# Fitting a minibinder to the surface of YbeY

A valine sits in a loop of endoribonuclease YbeY from the Patescibacteria group, with a lysine beside it and a glutamate close behind. This mixture of greasy and charged side chains was the setting for a 94-residue minibinder. All structures here were generated by computer, and every effect on binding was predicted from them, not measured.

Target sequence: MFKVEVNYQVKVKRLPQGLFKNAGRKLVKFLKLKKSFNLSVALVSPQAIRRLNKKYRGQDQVTDVLSFAKVNEIVICYQQAKKQAQERRQTVQKEMSFLFIHGFLHLLGYDDRTASGASKMNEITRRVTE

Starting binder: MPELTPEDLARDPVGSVREFLKYGIRQGRPEEAGFEALSRVKAVQAALERRGAPESAQRRIRRALRVVKTAIILQPDSEAELDALIAEDAANDR

Here is the predicted structure of the unmutated complex.
């Protein structure tokens, strides 16, 4: 069973219903996970995620996604996602799904601090969101 | 820390979490207050779901949960910042 709730902290063009739910179910199936998940996604401003990134990562800059395992929440900067979608010539919906999957992998304990870990996470994310 | 009781959450979920979070800020322990509020609001939400409570009650507890998570994530440094976040969330519900 997979549940996800979306909390809008900025004005956002309406996303397709079930965008993150569908992406999350694909990841659960791909990894053959057997447990239930109840996640939330917060869509936030560049200023908000910059503050969080500085506080938790020591990096005073905007980032695209952060994960908070203690509250099972993935925080995505909507404006940064739009910028990255344009740069990658993708829809915002596809970029948001990509960022969500990346954040979900972090909640599952995947780590991209090493080149090997980063490559593994990127491959999984690519295969799930293609 | 004052208790955040199921009775308080049943009566006024958003108002109760607001005052509880403000108390955490005043005591210099906003993160601890945030996570305690999270635990208690989730317990009440689960109980309301199990008994099939009216949608109005479930909607009010969902809003309280959103307020608590927003405070944990964005970490307002003052009671005034917390009030601003709650007010902005209320405006987005229209």
């Amino acid at each position: 069973m997979f549940k996800v709730e979306v909390n809008y902290q900025v004005k956002v063009k309406r996303l397709p219903q079930g965008l993150f739910k569908n992406a999350g179910r694909k990841l659960v199936k791909f990894l053959k996970l057997k447990k239930s998940f109840n996640l939330s996604v917060a869509l936030v401003s560049p200023q908000a995620i910059r503050r969080l990134n500085k506080k938790y990562r020591g990096q005073d800059q905007v980032t695209d996604v952060l994960s908070f395992a203690k509250v099972n929440e993935i925080v995505i900067c909507y404006q940064q996602a739009k910028k990255q979608a344009q740069e990658r010539r993708q829809t915002v919906q596809k970029e948001m799904s990509f960022l969500f999957i990346h954040g979900f992998l972090h909640l599952l304990g995947y780590d991209d601090r090493t080149a090997s870990g980063a490559s593994k996470m990127n491959e999984i994310t690519r295969r799930v969101t293609e | 820390m004052p208790e955040l009781t199921p009775e308080d959450l049943a009566r006024d979920p958003v108002g109760s979490v607001r005052e509880f979070l403000k108390y955490g800020i005043r005591q210099g322990r906003p993160e601890e207050a945030g996570f305690e509020a999270l635990s208690r609001v989730k317990a009440v939400q689960a109980a309301l779901e199990r008994r099939g409570a009216p949608e109005s009650a479930q909607r009010r507890i969902r809003r309280a949960l959103r307020v608590v998570k927003t405070a944990i994530i964005l970490q307002p440094d003052s009671e005034a910042e917390l009030d601003a976040l709650i007010a902005e969330d209320a405006a987005n519900d229209r």

A script chose the swaps, and each step was built on and compared with the best design so far, called the incumbent. Swaps always refer to binder residues.

## The faces of helices 3 and 4

Step 1 applied F35E in helix 3 and K69L in helix 4, and binding was predicted to weaken. Neither the start nor the variant could be placed reliably on the target, so contacts offered no explanation.

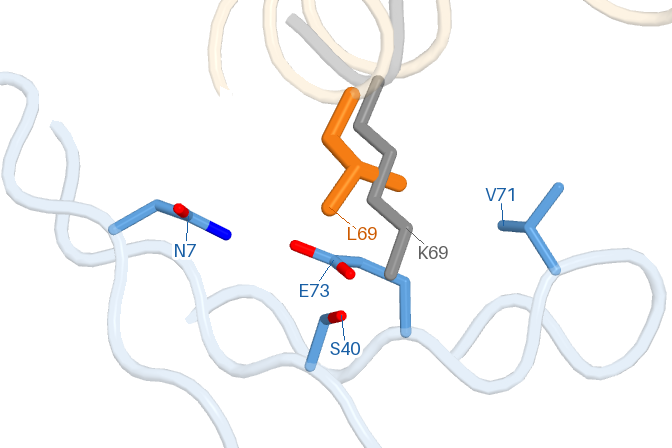
K69L near target N7, S40, V71 and E73, with the old side chain gray, the new one orange and target residues blue. In every panel, a dashed line is a polar contact in that particular model; the description keeps to bonds found in a majority of the models.

Step 2 combined L38A in helix 3, P76F and D77W in a loop, and E88V in helix 5. This binder was expected to bind less avidly than the incumbent. Despite its added aromatic rings, its placement remained uncertain, leaving the cause unknown.

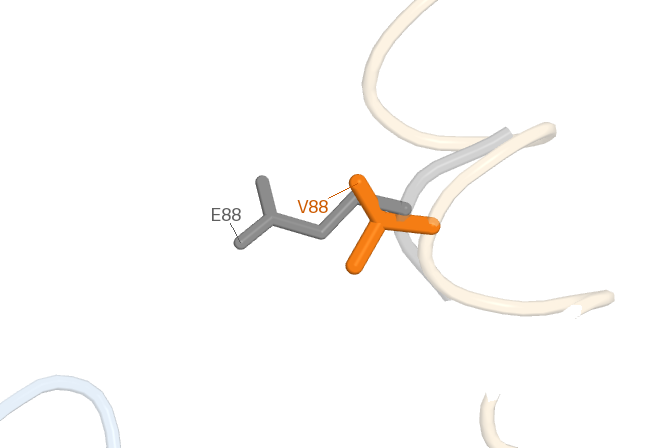
E88V, with the old binder laid onto the new pose and no target residue near enough to draw.

With step 3, R40K in helix 3 and L65K in helix 4, predicted binding rose. A credible pose emerged, in which K65 formed a salt bridge with E5 on a target strand, while K40 made no lasting contact. Leucine could not have paired with that carboxylate, which makes L65K the likelier cause, although it was not tested alone. Both swaps were kept.

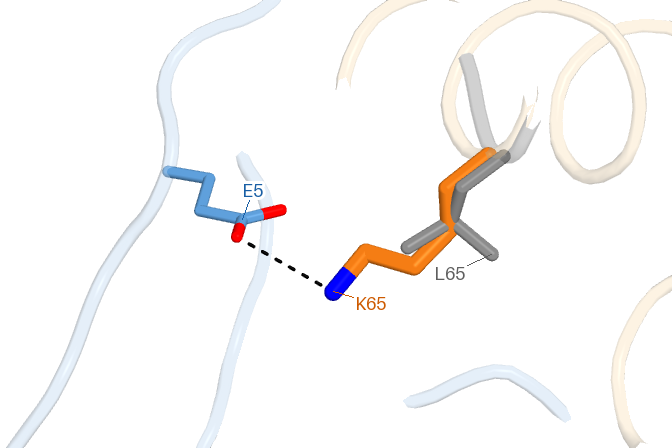
L65K and target E5.

## The end of helix 4 and the flank of helix 5

Carrying Q75H, in the loop after helix 4, and E88T, the step 4 design was predicted to be a far weaker binder. Q75 had only grazed target K55 and Y56, and E88 target Q9, yet the variant had no dependable pose. Such light contacts did not account for the loss.

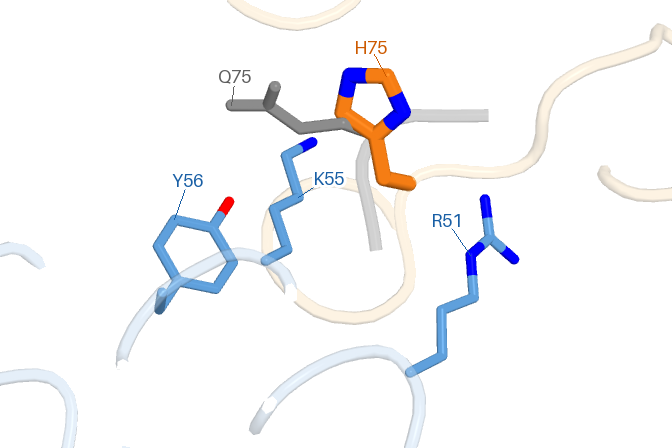
Q75H with target R51, K55 and Y56.

For step 5, I72S in helix 4 and N92V in helix 5, the computed verdict was a severely impaired binder. I72 had rested against target V71, and N92 had lain against target Q9 and hydrogen-bonded to its backbone. Serine offers little hydrophobic surface and valine has no polar side-chain group, so either swap might have undone the pose, which became uncertain.

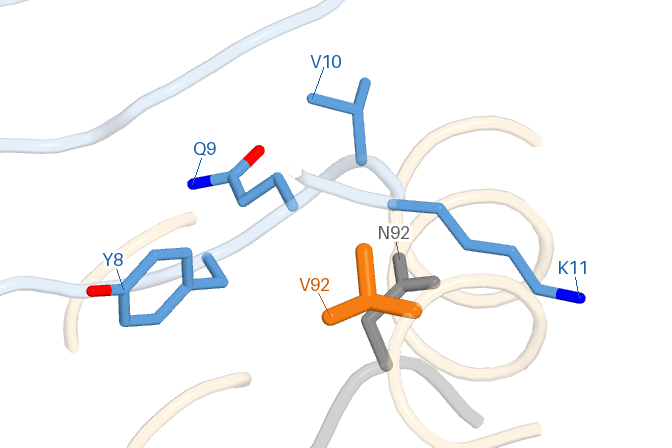
N92V beside target Y8, Q9, V10 and K11.

When step 6 applied M1S at the N-terminus and D89Q and D93A in helix 5, binding was predicted to strengthen. Positions 1 and 93 had no stable target contacts before or after. D89 had brushed target N7 and Q9, and Q89 brushed only Q9. These contacts did not explain the gain, though shedding negative charge may have helped. All three swaps were carried forward.

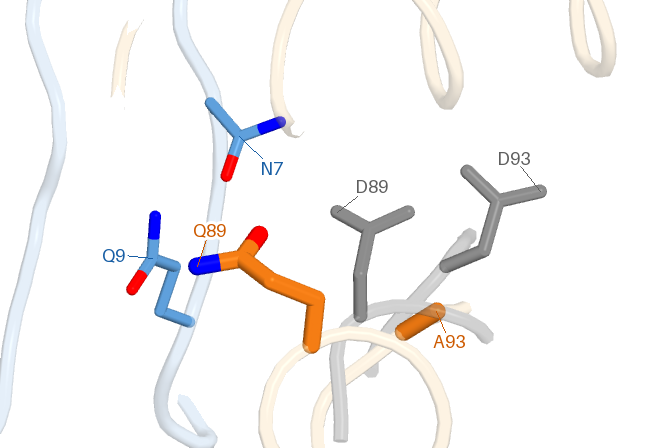
D89Q and D93A with target N7 and Q9.

## Helix 4 across the target's strands

Step 7 made F35L along with R62P, K65R and I73V in helix 4, and this binder was expected to bind less avidly than the incumbent. L35 still lay against target K70, and R65 kept the salt bridge to target E5. However, P62 scarcely reached E5, where arginine had packed, and proline tends to disturb a helix.

I73 had nestled against target F68 and V71, with a backbone hydrogen bond to Y56. The shorter V73 touched target F68 and E73 instead. Binder N92 also left Q9. New contacts, from binder R66 to E5 and from T70 and L74 to Q9, apparently did not compensate.

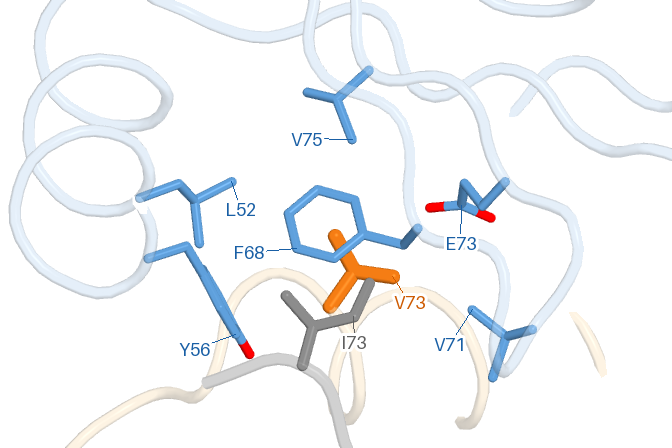
I73V among target L52, Y56, F68, V71 and E73.

Given step 8's K65N, R66L, I72V and I73V, all in helix 4, predicted binding dropped. Neutral N65 lost the salt bridge to target E5, and L66 stayed against target N7 but lost arginine's bridge to target E73. V72 only skimmed Y56 and V71, while V73 again gave up V71 and the bond to Y56.

The whole binder shifted, gaining hydrogen bonds to target N7, R51 and K55 but losing the contacts of E31 with target K70 and N92 with target Q9. So much moved that no single swap could be blamed.

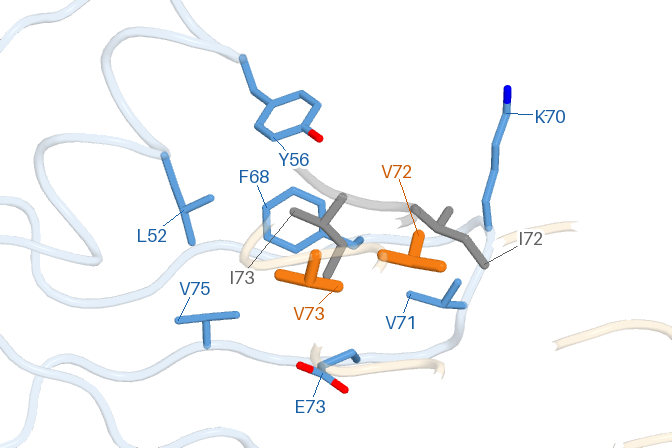
I73V and I72V with target L52, Y56, F68, K70, V71 and E73.

## The polar rim around the valine loop

Carrying E31P in helix 3, K69I, E88W and N92D, the step 9 design was predicted to bind far more weakly. In the incumbent, E31 and E88 formed salt bridges with target K70 and R51, and N92 rested on Q9. K69 lay along target V71 and hydrogen-bonded to its backbone and to S40. Isoleucine can supply such packing but not those bonds, one plausible reason why no reliable pose remained.

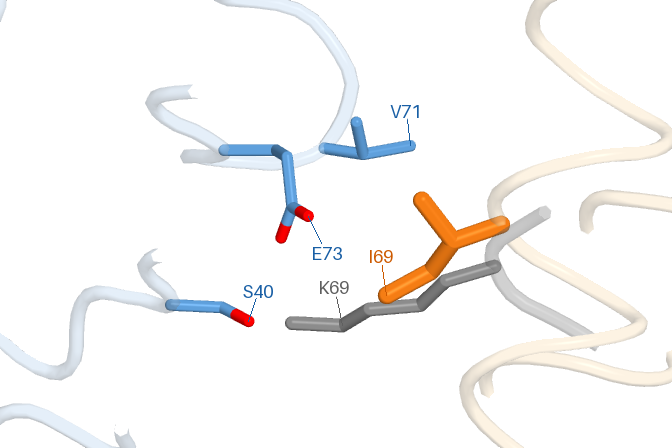
K69I with target S40, V71 and E73.

For step 10, E31P, E88Q and the C-terminal R94K, the computed verdict was an impaired binder. P31 lost the bridge to target K70, and Q88 traded the bridge to target R51 for a faint touch on Q9. Position 94 stayed uninvolved. Binder E81 and L74 picked up R51, and I73 gained target E73, but K69 no longer packed against V71. A looser hold on the target's K70–V71 loop may have been the cost.

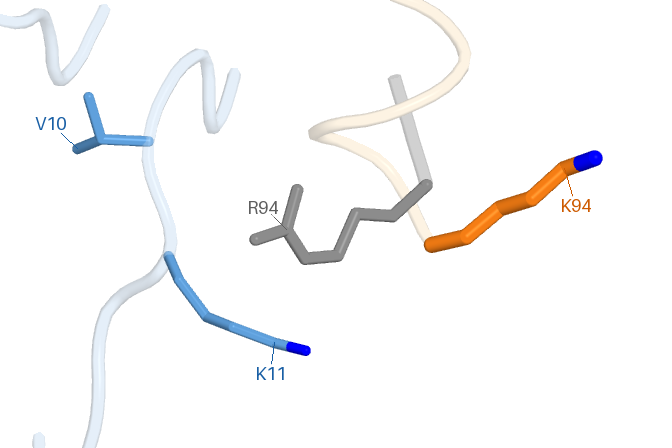
R94K near target V10 and K11.

When step 11 applied Q75K, E88R and R94M, binding was predicted to weaken greatly. Q75 had lain against target K55 and E88 had paired with target R51, whereas R94 had no regular partner. The new positive charges at 75 and 88 may have been repelled by this basic patch, but the pose was too uncertain to show it.

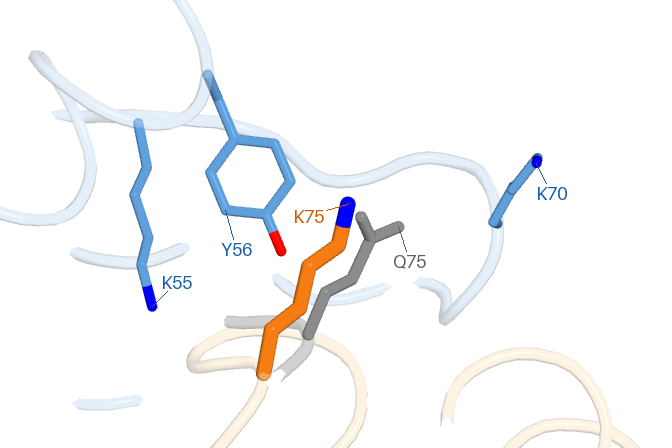
Q75K with target K55, Y56 and K70.

Step 12 combined E19A in helix 2, V44Q in helix 3, L74M at the end of helix 4, and Q75E. This binder was expected to bind about as avidly as the incumbent. Positions 19 and 44 stayed off the target. M74 kept leucine's contact with target L52 and also reached R51. E75 formed salt bridges with target K55 and K70, but binder E31 lost its own bridge to K70, so gains and losses may have cancelled. The incumbent was retained.

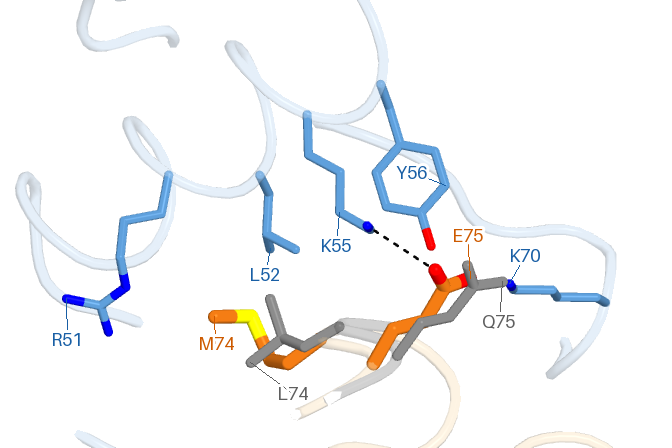
Q75E and L74M with target R51, L52, K55, Y56 and K70.

## The central contacts and their surroundings

With I73P and E88M in step 13, predicted binding dropped steeply. I73 had been seated against target F68 and V71, and E88 had paired with target R51. The variant could not be placed with confidence. Proline probably filled that hydrophobic site poorly and distorted helix 4, although methionine's lack of charge may also have counted.

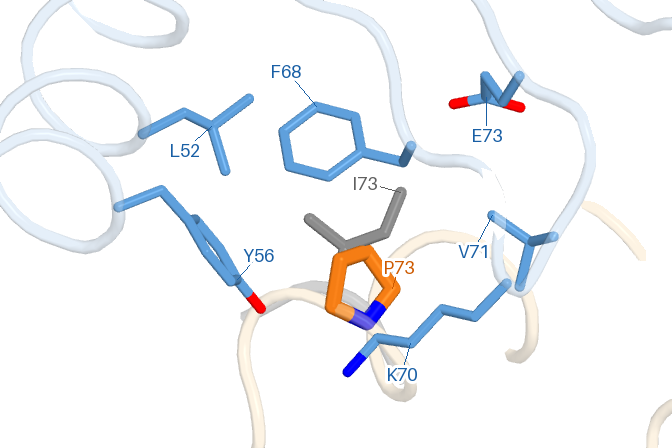
I73P, laid onto the earlier design's pose, with target L52, Y56, F68, K70, V71 and E73.

Carrying K69L and the helix 5 swaps E88D, Q89Y and N92E, the step 14 design was predicted to be a much weaker binder. No trustworthy pose was found. Leucine, like isoleucine, lacks the amine that K69 had offered to target S40 and the V71 backbone. The other swaps altered residues facing target R51 and Q9, so the causes could not be separated.

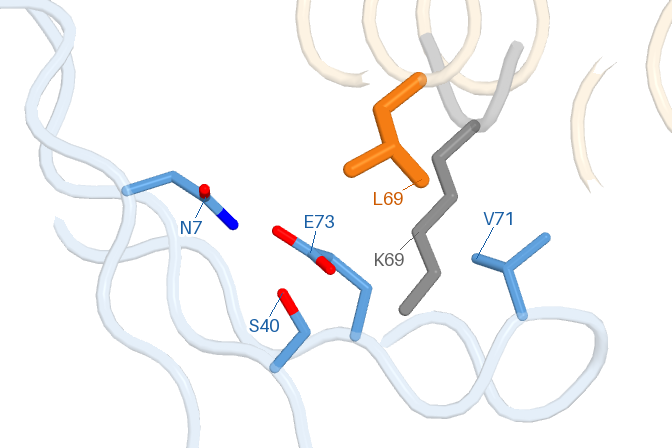
K69L with target N7, S40, V71 and E73.

For step 15, F35L and R66Q, the computed verdict was an improved binder. L35 packed against target K70 as phenylalanine had. Q66 stayed against target N7 but gave up the salt bridge to target E73, and binder E49 came near the like-charged target E5. The contacts did not explain the gain, but they suggested that this bridge was dispensable. Both swaps were kept.

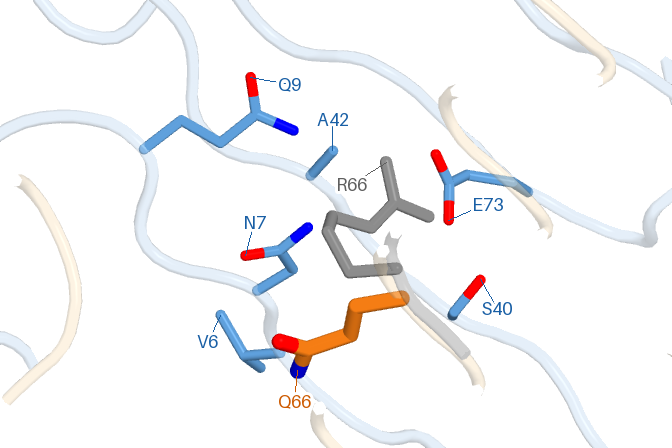
R66Q with target V6, N7, Q9, S40, A42 and E73.

When step 16 applied K42E and R51Q in helix 3, together with I72V and E88Q, binding was predicted to strengthen. Binder positions 42 and 51 made no persistent target contact on either side of the change. Nor did 88, whose bridge to target R51 was already absent from the incumbent. V72 packed against target V71 as isoleucine had, so the source of the gain was unclear. I72V and E88Q had both appeared in rejected designs, a reminder that a combination's outcome need not hold for each member. All four swaps were kept.

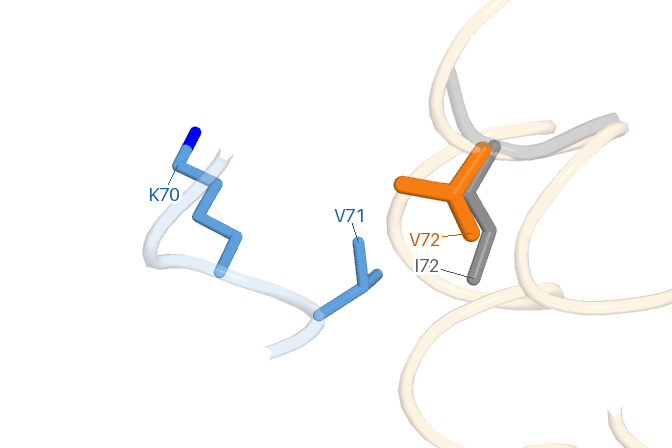
I72V with target K70 and V71.

## The assembled interface

The step 16 design was the best overall, with a confidently modelled interface and predicted binding far better than the start's.

Final binder: SPELTPEDLARDPVGSVREFLKYGIRQGRPEEAGLEALSKVEAVQAALERQGAPESAQRRIRRAKQVVKTAVILQPDSEAELDALIAQQAANAR

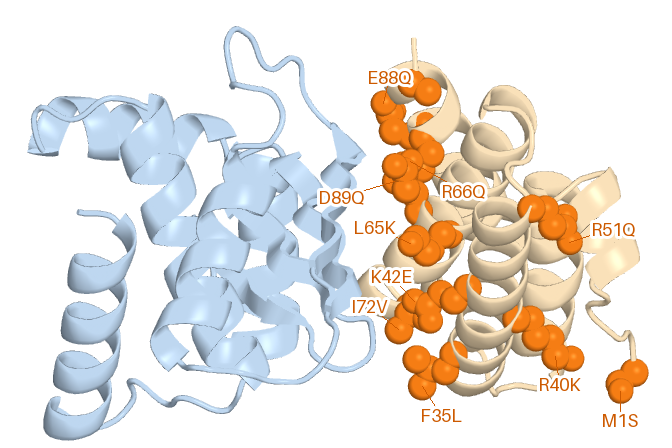
The final complex, with the target pale blue, the binder pale orange and side chains that differ from the start as orange spheres.

The predictions favored a hydrophobic center supplied mainly by helix 4. Binder I73 packed against target L52, F68, V71 and E73, with its backbone bonded to Y56. L38 and either valine or isoleucine at 72 covered target V71, while L74 met L52 and L35 met K70.

Around that center, they favored matched polar groups: binder K69 for target S40 and the V71 backbone, E31 for K70, and N92 for Q9. Target E5 was met by binder K65, Q45 and R62. Binder E49 paired with target K3, though it also lay close to E5, and neutral Q66 sufficed against N7.

The changes to avoid, on these predictions, were proline at 31, 62 or 73, valine at 73, serine at 72, a purely hydrophobic residue at 69, replacement of N92, and positive charge facing target R51 and K55. Each was tried only alongside other swaps, so these remain inferences about what this surface prefers.